# Editing a nanobody against a bacterial BRCT domain-containing protein

The target, a bacterial BRCT domain-containing protein: MPTHCPECNTRLIKTKKTEAIWRCPNGSCPSRRWRQILHYVSKSALDIESLGEKNVVALINAGLIRDSADIYKIKQEDLLKLERFADISARKLVKAVADKQAPPLHRFIYGLGIRHVGEQTAVDLADKFKNLASLGRATYSELIEVDGIGEVVAEAIVAWFASPANQKLLAKFEAYGVRPKSVISRTGELAGKSFVVTGHLESMGREQAAERVRELGGTFQSSVGKDTDYLVVGGNVGESKLKKARTLGTKQISEADLLKLLNR

The starting nanobody, numbered sequentially rather than by an antibody scheme: EVQLVESGGGLVQPGGSLRLSCAASGFDFEYSTMSWVRQAPGKGLEWVATIYFDGSRKDYVDSVKGRFTISRDNAKKSLYLQMNSLRAEDTAVYYCAKTFWGSRDIESRGQGTLVTVSS

Here is the predicted structure of the unmutated complex.
Amino acid sequence: MPTHCPECNTRLIKTKKTEAIWRCPNGSCPSRRWRQILHYVSKSALDIESLGEKNVVALINAGLIRDSADIYKIKQEDLLKLERFADISARKLVKAVADKQAPPLHRFIYGLGIRHVGEQTAVDLADKFKNLASLGRATYSELIEVDGIGEVVAEAIVAWFASPANQKLLAKFEAYGVRPKSVISRTGELAGKSFVVTGHLESMGREQAAERVRELGGTFQSSVGKDTDYLVVGGNVGESKLKKARTLGTKQISEADLLKLLNR
Amino acid sequence: EVQLVESGGGLVQPGGSLRLSCAASGFDFEYSTMSWVRQAPGKGLEWVATIYFDGSRKDYVDSVKGRFTISRDNAKKSLYLQMNSLRAEDTAVYYCAKTFWGSRDIESRGQGTLVTVSS
């Protein structure tokens, strides 16, 4: 008779409500998933007020959710089959979940429950890496460079993203439409700089360029004014913005110069 | 080690059809977001289509909507692209790609399979 879980090596326990089966108390095993879900929906993480402990337990027992990503698949009609939900409360829950599909990045990172990553560390990671994809690609060396992140925390983050179970969780979040907001910093490399684009860019669309400038703390303008720092000159340019830039003394840069500024 | 092997390319006339296949190994295909990207002669990579882990959501570049269908078979660890109503501008090397969070951030891709559309 095994004394430890074969998957996580946690000492097995027997729950009094589950008569025949020894269970793993580890949060990565089925009997511990509700801790991860409760943390994700908690006030300090995603703050989904309709998903308190009683509702989370009811949803797990009904087989509607098995992890934090499954909450985004809940439909009103499924909730109406449960004694706890009427039409208004079911719509309220579905809406409360939907309202959190684009959470602040730091709250999402904290909600993932990465060992040693508390609220402040989640904020620091969000500020450094700006979006989830960048954090997920972060190397140990890049992580250790963040103030307050030592070897133990950096190892935990790398291990978390390398875990197949966590990769599955992230794939589910992505597929279900969860899009944590990218961080915009006023102290980024382009802080206090304003840009206008004229003509066609070869490497990206005008709105894509605007988003990248904003991510680095800069601003993007539709027309050249006295406060414009750079006019980015692409292909097939019209004369009106060029003339205004000459009149105002605005510095003109190429698309290649812009790409250098965007890539650091 | 991640391995992605594309097949099913060839020469086809405008208006014709091809079905591309990609055999995947060395990673958990079942929970990976998969994409097709292509590279026309002398051009950069262009994203074509993405399919999420369970096939519940599919995204396409505008130029192929209604003509191409991405699909997957998680049991066979295979990715597919059904290409109908092919045009000369679809001529490219097509790559199967594993992406991480976001349909366009390529982690791995295969060697590619050439599709030539000409009369």
């Amino acid at each position: 008779m095994p004394t430890h879980c074969p998957e996580c090596n946690t000492r097995l326990i027997k729950t009094k409500k589950t008569e025949a089966i020894w269970r793993c108390p580890n949060g990565s095993c089925p009997s511990r998933r509700w801790r991860q879900i409760l943390h994700y929906v908690s006030k300090s993480a995603l703050d989904i007020e309709s998903l308190g402990e009683k509702n989370v337990v009811a949803l797990i027992n009904a087989g509607l959710i098995r992890d934090s990503a499954d909450i985004y698949k809940i439909k009103q009609e499924d909730l109406l089959k449960l004694e706890r939900f009427a039409d208004i409360s079911a719509r309220k829950l579905v809406k409360a979940v939907a309202d959190k599909q684009a959470p602040p990045l730091h709250r999402f990172i904290y909600g993932l429950g990465i060992r040693h990553v508390g609220e402040q560390t989640a904020v620091d990671l969000a500020d450094k890496f700006k979006n989830l994809a960048s954090l997920g690609r972060a190397t140990y060396s890049e992580l250790i460079e963040v103030d307050g992140i030592g070897e133990v925390v950096a190892e935990a983050i790398v291990a978390w993203f390398a875990s197949p179970a966590n990769q599955k969780l992230l794939a589910k979040f992505e597929a279900y439409g969860v899009r944590p907001k990218s961080v915009i910093s006023r102290t980024g490399e382009l802080a206090g700089k304003s840009f206008v684009v004229t003509g066609h860019l070869e490497s990206m669309g005008r709105e894509q360029a605007a988003e990248r400038v904003r991510e680095l703390g800069g601003t993007f303008q539709s027309s050249v004014g006295k406060d414009t720092d750079y006019l980015v000159v692409g292909g097939n340019v019209g004369e009106s913005k060029l003339k205004k830039a000459r009149t105002l003394g605005t510095k003109q840069i190429s698309e290649a110069d812009l790409l250098k500024l965007l890539n650091r | 080690e991640v391995q992605l092997v594309e097949s099913g390319g060839g020469l086809v006339q405008p208006g014709g059809s091809l079905r591309l296949s990609c055999a995947a190994s060395g990673f958990d295909f079942e929970y990976s977001t998969m994409s097709w990207v292509r590279q026309a002669p002398g051009k950069g990579l262009e994203w074509v289509a993405t399919i999420y882990f369970d096939g519940s959501r599919k995204d396409y570049v505008d130029s192929v909507k209604g003509r191409f269908t991405i699909s997957r078979d998680n049991a066979k660890k295979s990715l597919y692209l059904q290409m109908n109503s092919l045009r000369a501008e679809d001529t490219a090397v097509y790559y199967c790609a594993k992406t991480f969070w976001g349909s366009r951030d390529i982690e791995s891709r295969g060697q590619g399979t050439l599709v030539t559309v000409s009369s």

All structures and binding outcomes here were computed, not measured.

## Tyr52Arg + Phe53Trp

The first variant changed neighbours in the binder's CDR2 loop. Tyr52 had rested against the target's Glu174 and Ala175, and Phe53 against its Ala171, Lys172 and Ala175. Versus the starting design, the variant was predicted to bind far worse.

No reliable pose emerged. Arginine may have been repelled by the target's Arg179, or tryptophan may have been too bulky, but their effects could not be separated.

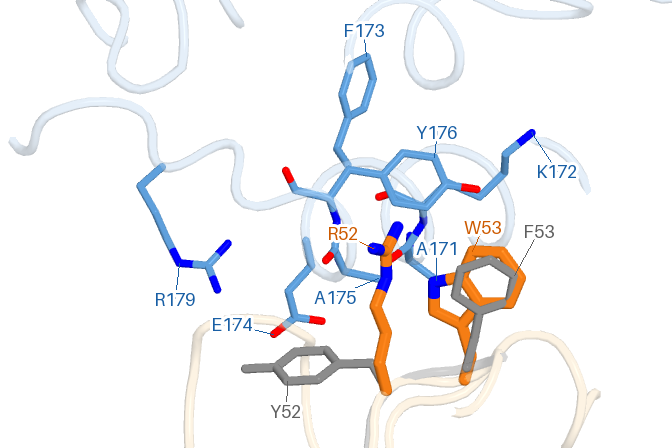
Tyr52Arg + Phe53Trp overlaid on the starting pose, with old side chains gray, new ones orange and target residues, including Glu174, Ala175 and Arg179, blue. Only one of the repeated predictions is pictured each time, with dashes for its possible hydrogen bonds; only those that persist from model to model count as bonds in the text.

## Asp28Thr + Phe53Tyr

Asp28, in the binder's CDR1, had no steady partner, while Phe53 lay along the target helix at Ala171, Lys172 and Ala175. Introducing these edits increased predicted affinity, and the variant became the current lead.

Thr28 hydrogen-bonded to target Gln167, and Tyr53 kept the old ring's contacts. The pose also shifted, bringing binder Tyr31 against target Pro164 and Gln167 and breaking a salt bridge between binder Asp105 and target Arg137. Either edit, or both, could have supplied the gain.

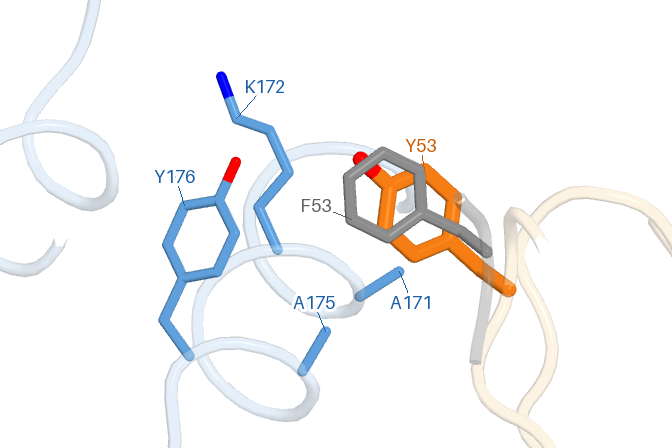
Phe53Tyr beside target Ala171, Lys172, Ala175 and Tyr176.

## Trp101Ile + Gly102Asn

In the binder's CDR3, Trp101 sat in a largely hydrophobic target patch formed by Phe108, Leu132, Leu170, Phe173, Glu174, Val178 and Pro180. Its backbone and that of Gly102 hydrogen-bonded to Glu174. With both edits in place, modelled binding was far weaker than for the current lead.

The nanobody could not be placed with confidence. Losing the large ring, losing glycine's flexibility, or both might have been responsible.

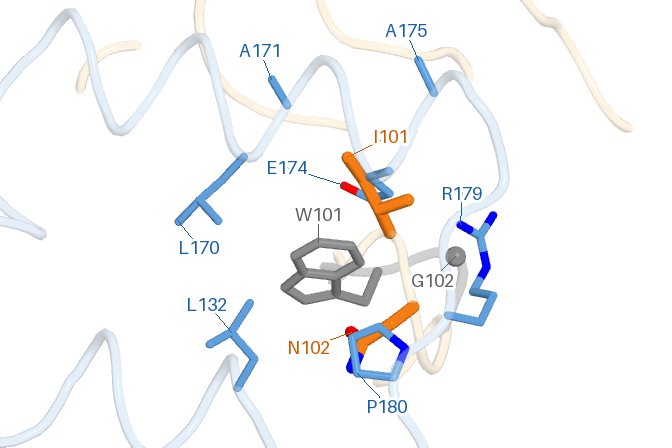
Trp101Ile + Gly102Asn overlaid on the earlier pose near target Leu132, Leu170 and Glu174.

## Gly102Trp

This edit replaced only binder Gly102, whose backbone bonded to target Glu174. When tryptophan went in, predicted affinity fell sharply.

There was no dependable pose. Glycine fits tight spaces and allows unusual backbone angles, so a bulky replacement probably disturbed the loop's approach to Glu174.

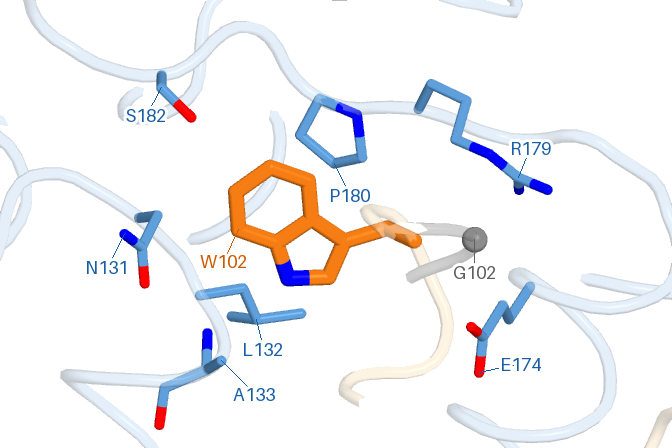
Gly102Trp overlaid on the earlier pose near target Leu132, Glu174 and Arg179.

## Tyr31Val + Arg57Ile

Binder Tyr31 touched target Pro164, Gln167 and Lys168. In CDR2, Arg57 hydrogen-bonded to the backbone of target Ala175, close to the similarly charged Arg179. Together, the edits greatly weakened computed binding.

The binding geometry became uncertain. Short, branched side chains may have lacked the reach of the originals, outweighing any relief from charge repulsion.

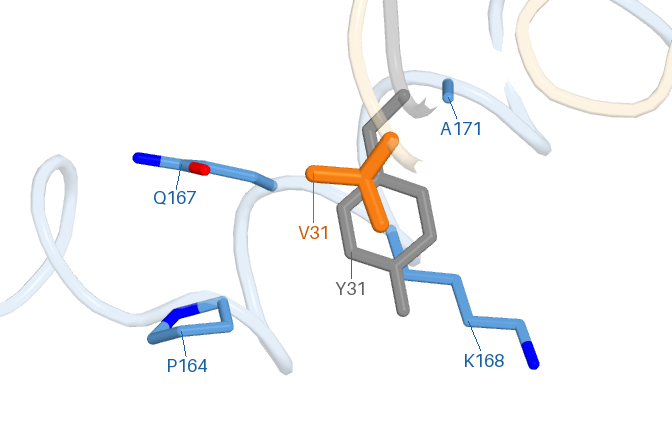
Tyr31Val beside target Pro164, Gln167 and Lys168.

## Trp101Ile

Here binder Trp101, which covered the hydrophobic patch around target Leu132 and Leu170, changed alone. Versus the current lead, the variant was predicted to bind far worse.

It had no convincing pose, so this edit was damaging even without Gly102Asn. Isoleucine probably could not cover the surface that a broad, flat ring had.

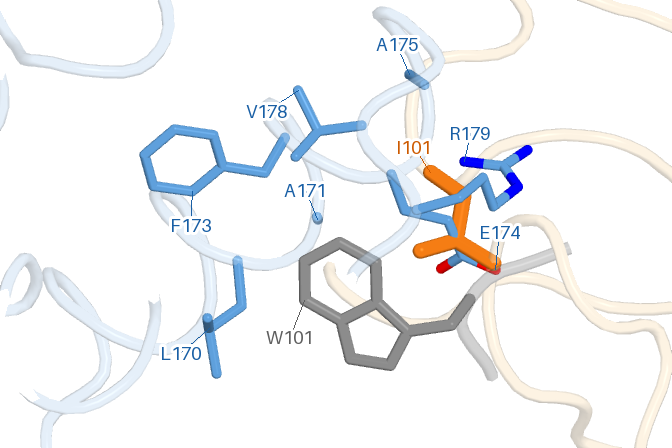
Trp101Ile overlaid on the earlier pose near target Leu170, Phe173 and Val178.

## Tyr53Asp

Binder Tyr53 lay across target Ala171, Lys172 and Ala175. Introducing aspartate greatly decreased predicted affinity.

The complex had no well-defined arrangement. Despite the nearby lysine, a short, charged side chain was likely a poor match for the alanines' nonpolar methyl groups.

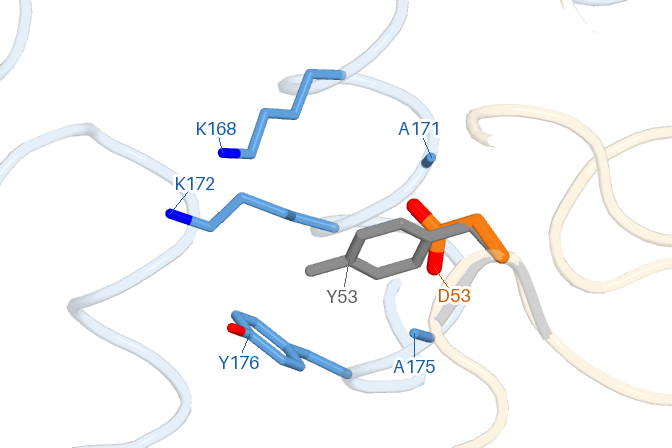
Tyr53Asp overlaid on the earlier pose near target Ala171, Lys172 and Ala175.

## Trp101Leu

This edit returned to binder Trp101, which spanned the target patch including Leu132, Phe173 and Pro180. With leucine in place, modelled binding was weaker than for the current lead.

Leu101 touched only target Leu132 and Leu170, and its backbone no longer bonded to Glu174. It cost less than isoleucine, perhaps because it branches farther from the backbone, but hydrophobicity alone seemed insufficient.

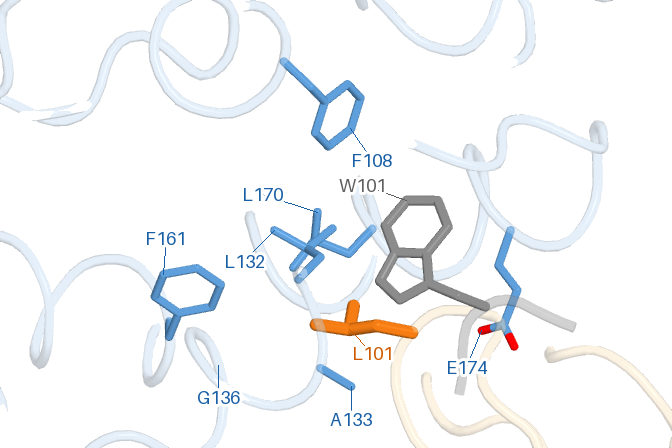
Trp101Leu beside target Leu132, Leu170 and Glu174.

## Tyr52Arg + Tyr53Pro

In the current lead, Tyr52 touched target Glu174 and Ala175 and hydrogen-bonded to Arg179, while binder Tyr53 covered the adjoining helix surface. When both were replaced, predicted affinity fell steeply.

No trustworthy pose remained. Arginine could have introduced repulsion, and proline could have bent CDR2 while removing an aromatic face. Neither could be blamed individually.

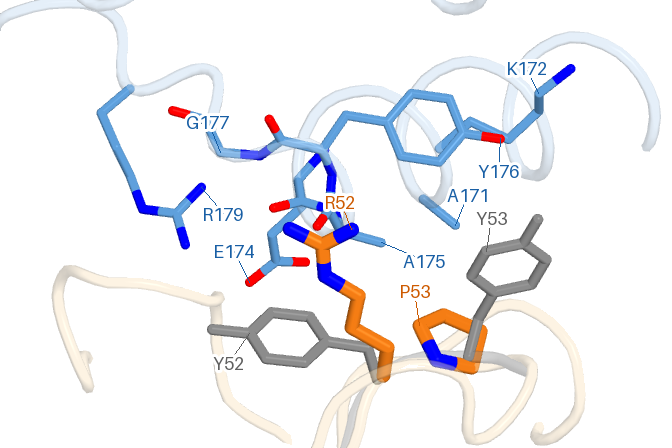
Tyr52Arg + Tyr53Pro overlaid on the earlier pose near target Ala171, Ala175 and Arg179.

## Tyr31Asp

The ring of binder Tyr31 leaned on target Pro164, Gln167 and Lys168. Swapping it for aspartate greatly weakened computed binding.

The nanobody's placement was unresolved. As at position 53, a nearby lysine apparently could not compensate for trading a broad packing surface for a small acid.

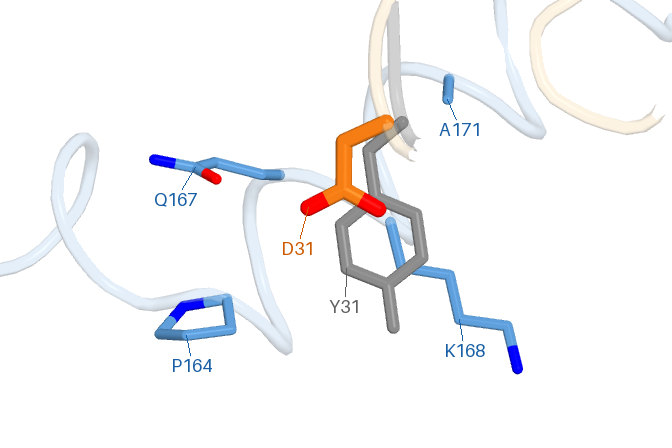
Tyr31Asp overlaid on the earlier pose near target Pro164, Gln167 and Lys168.

## Arg57Tyr

Binder Arg57 reached the backbone of target Ala175 while sitting near the target's positive Arg179. Versus the current lead, the tyrosine variant was expected to bind far worse.

It gave no reliable pose. Arginine's flexible reach and hydrogen bonding may have been worth more than the repulsion cost.

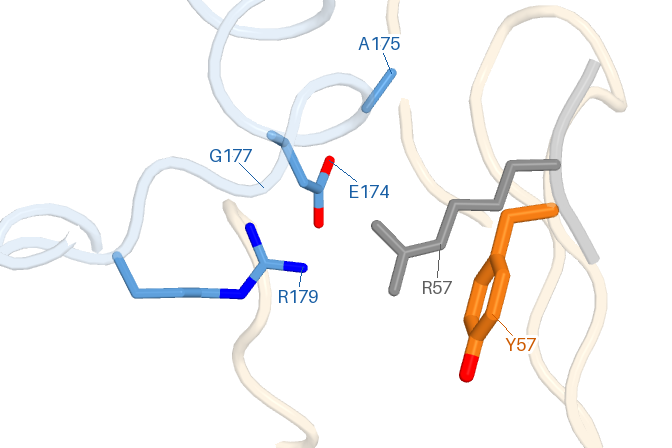
Arg57Tyr beside target Ala175, Gly177 and Arg179.

## Tyr31Ile

This edit put a nonpolar side chain where binder Tyr31 met target Pro164, Gln167 and Lys168. Introducing it decreased predicted affinity.

Ile31 still touched Gln167 and Lys168 but missed Pro164. That partial packing may explain why it fared better than aspartate yet worse than tyrosine.

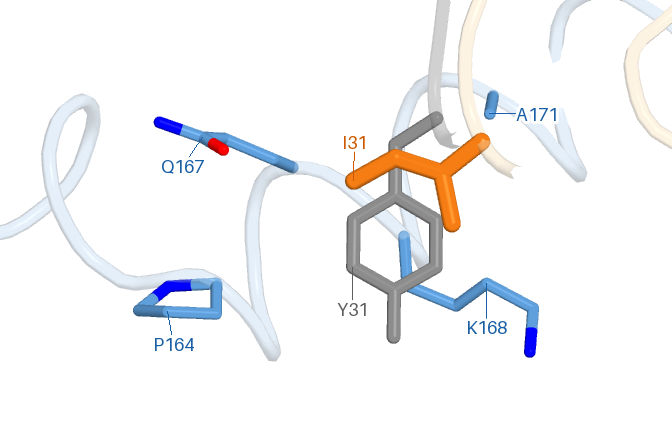
Tyr31Ile beside target Pro164, Gln167 and Lys168.

## Trp101Tyr

Binder Trp101, lodged in the hydrophobic patch with its backbone bonded to target Glu174, became a smaller aromatic. With tyrosine in place, modelled binding was far stronger, and this variant became the current lead.

Tyr101 kept that backbone bond, touched target Leu132, Glu174, Arg179 and Pro180, and added hydrogen bonds to the backbones of Glu174 and Val178. Elsewhere, binder Tyr53 gained a hydrogen bond to target Tyr176, while binder Tyr31 lost contact with Gln167. The likely advantage was a ring that still covered part of the patch while its hydroxyl engaged the target's main chain.

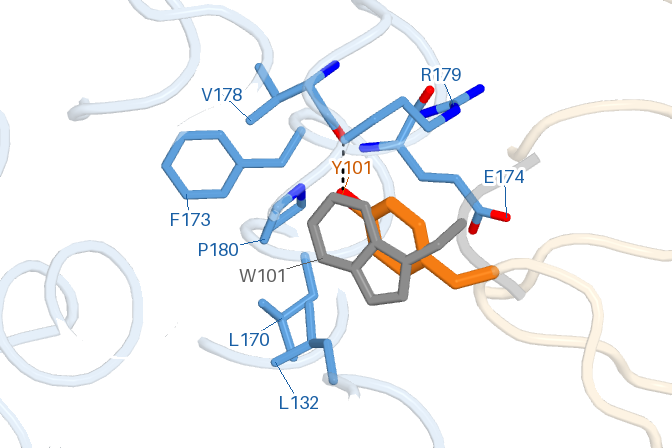
Trp101Tyr beside target Leu132, Glu174, Val178 and Pro180.

## Tyr53Leu

Binder Tyr53 now combined packing against target Ala171, Lys172 and Ala175 with its bond to Tyr176. When leucine took its place, predicted affinity dropped far below the current lead's.

No clear pose was found. Leucine has neither a hydroxyl nor a flat ring, and since phenylalanine had occupied this site earlier, the ring was probably the greater loss.

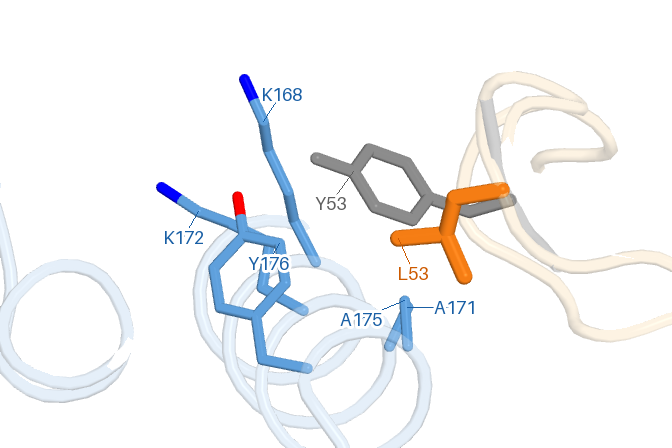
Tyr53Leu overlaid on the earlier pose near target Lys172, Ala175 and Tyr176.

## Thr33Arg + Ser103Asp

In CDR1, Thr33 touched and hydrogen-bonded to target Glu174, and in CDR3, Ser103 hydrogen-bonded to target Arg137. The paired edits greatly weakened computed binding.

Each new residue formed a salt bridge with the old partner, and Asp103 also touched target Ala133. Other contacts shifted: binder Thr28 and Tyr31 regained target Gln167, but binder Tyr53 lost its bond to Tyr176, Tyr101 its bond to the Glu174 backbone, and Phe100 its contact with Leu132. The contacts alone did not explain so large a drop, though stripping water from the new charges may have been costly.

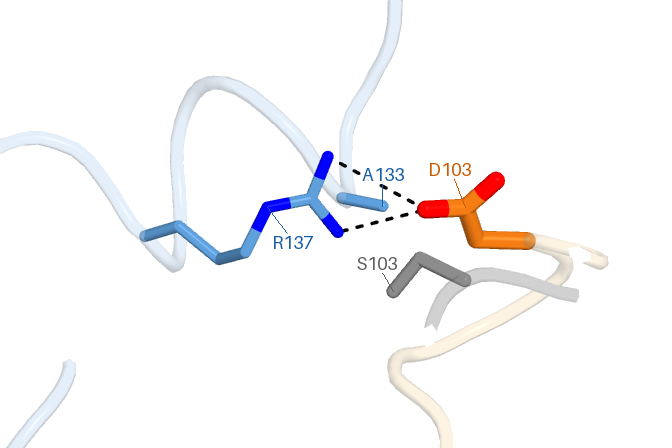
Ser103Asp beside target Ala133 and Arg137.

## Asp28Thr + Phe53Tyr + Trp101Tyr

The best design carried these edits and was predicted to bind far better than the starting nanobody, with a confidently modelled interface.

Its sequence: EVQLVESGGGLVQPGGSLRLSCAASGFTFEYSTMSWVRQAPGKGLEWVATIYYDGSRKDYVDSVKGRFTISRDNAKKSLYLQMNSLRAEDTAVYYCAKTFYGSRDIESRGQGTLVTVSS

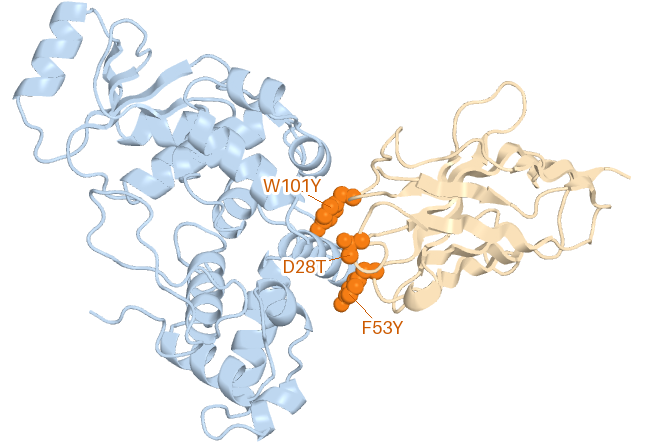
The whole final complex, with the target pale blue, the binder pale orange and the Asp28Thr, Phe53Tyr and Trp101Tyr side chains as orange spheres.

## What this target wants from a binder

The predictions favored aromatic side chains around the target helix bearing Glu174 and the adjoining hydrophobic patch. At binder position 101, tyrosine beat tryptophan, apparently by combining packing with bonds to the target backbone. They also favored tyrosine at 31, against target Pro164 and Lys168, and at 53, over target Ala171 and Ala175. Binder Tyr52 and Phe100 added packing, though neither was tested alone. Thr28's contribution remained uncertain, as its bond was absent from the final interface.

Around those rings, the predictions favored keeping glycine at 102, arginine at 57 and the small polar pair Thr33 and Ser103. They disfavored trading interface rings for aliphatic or acidic side chains, adding bulk at 102, and charging 33 and 103 together, even when salt bridges formed.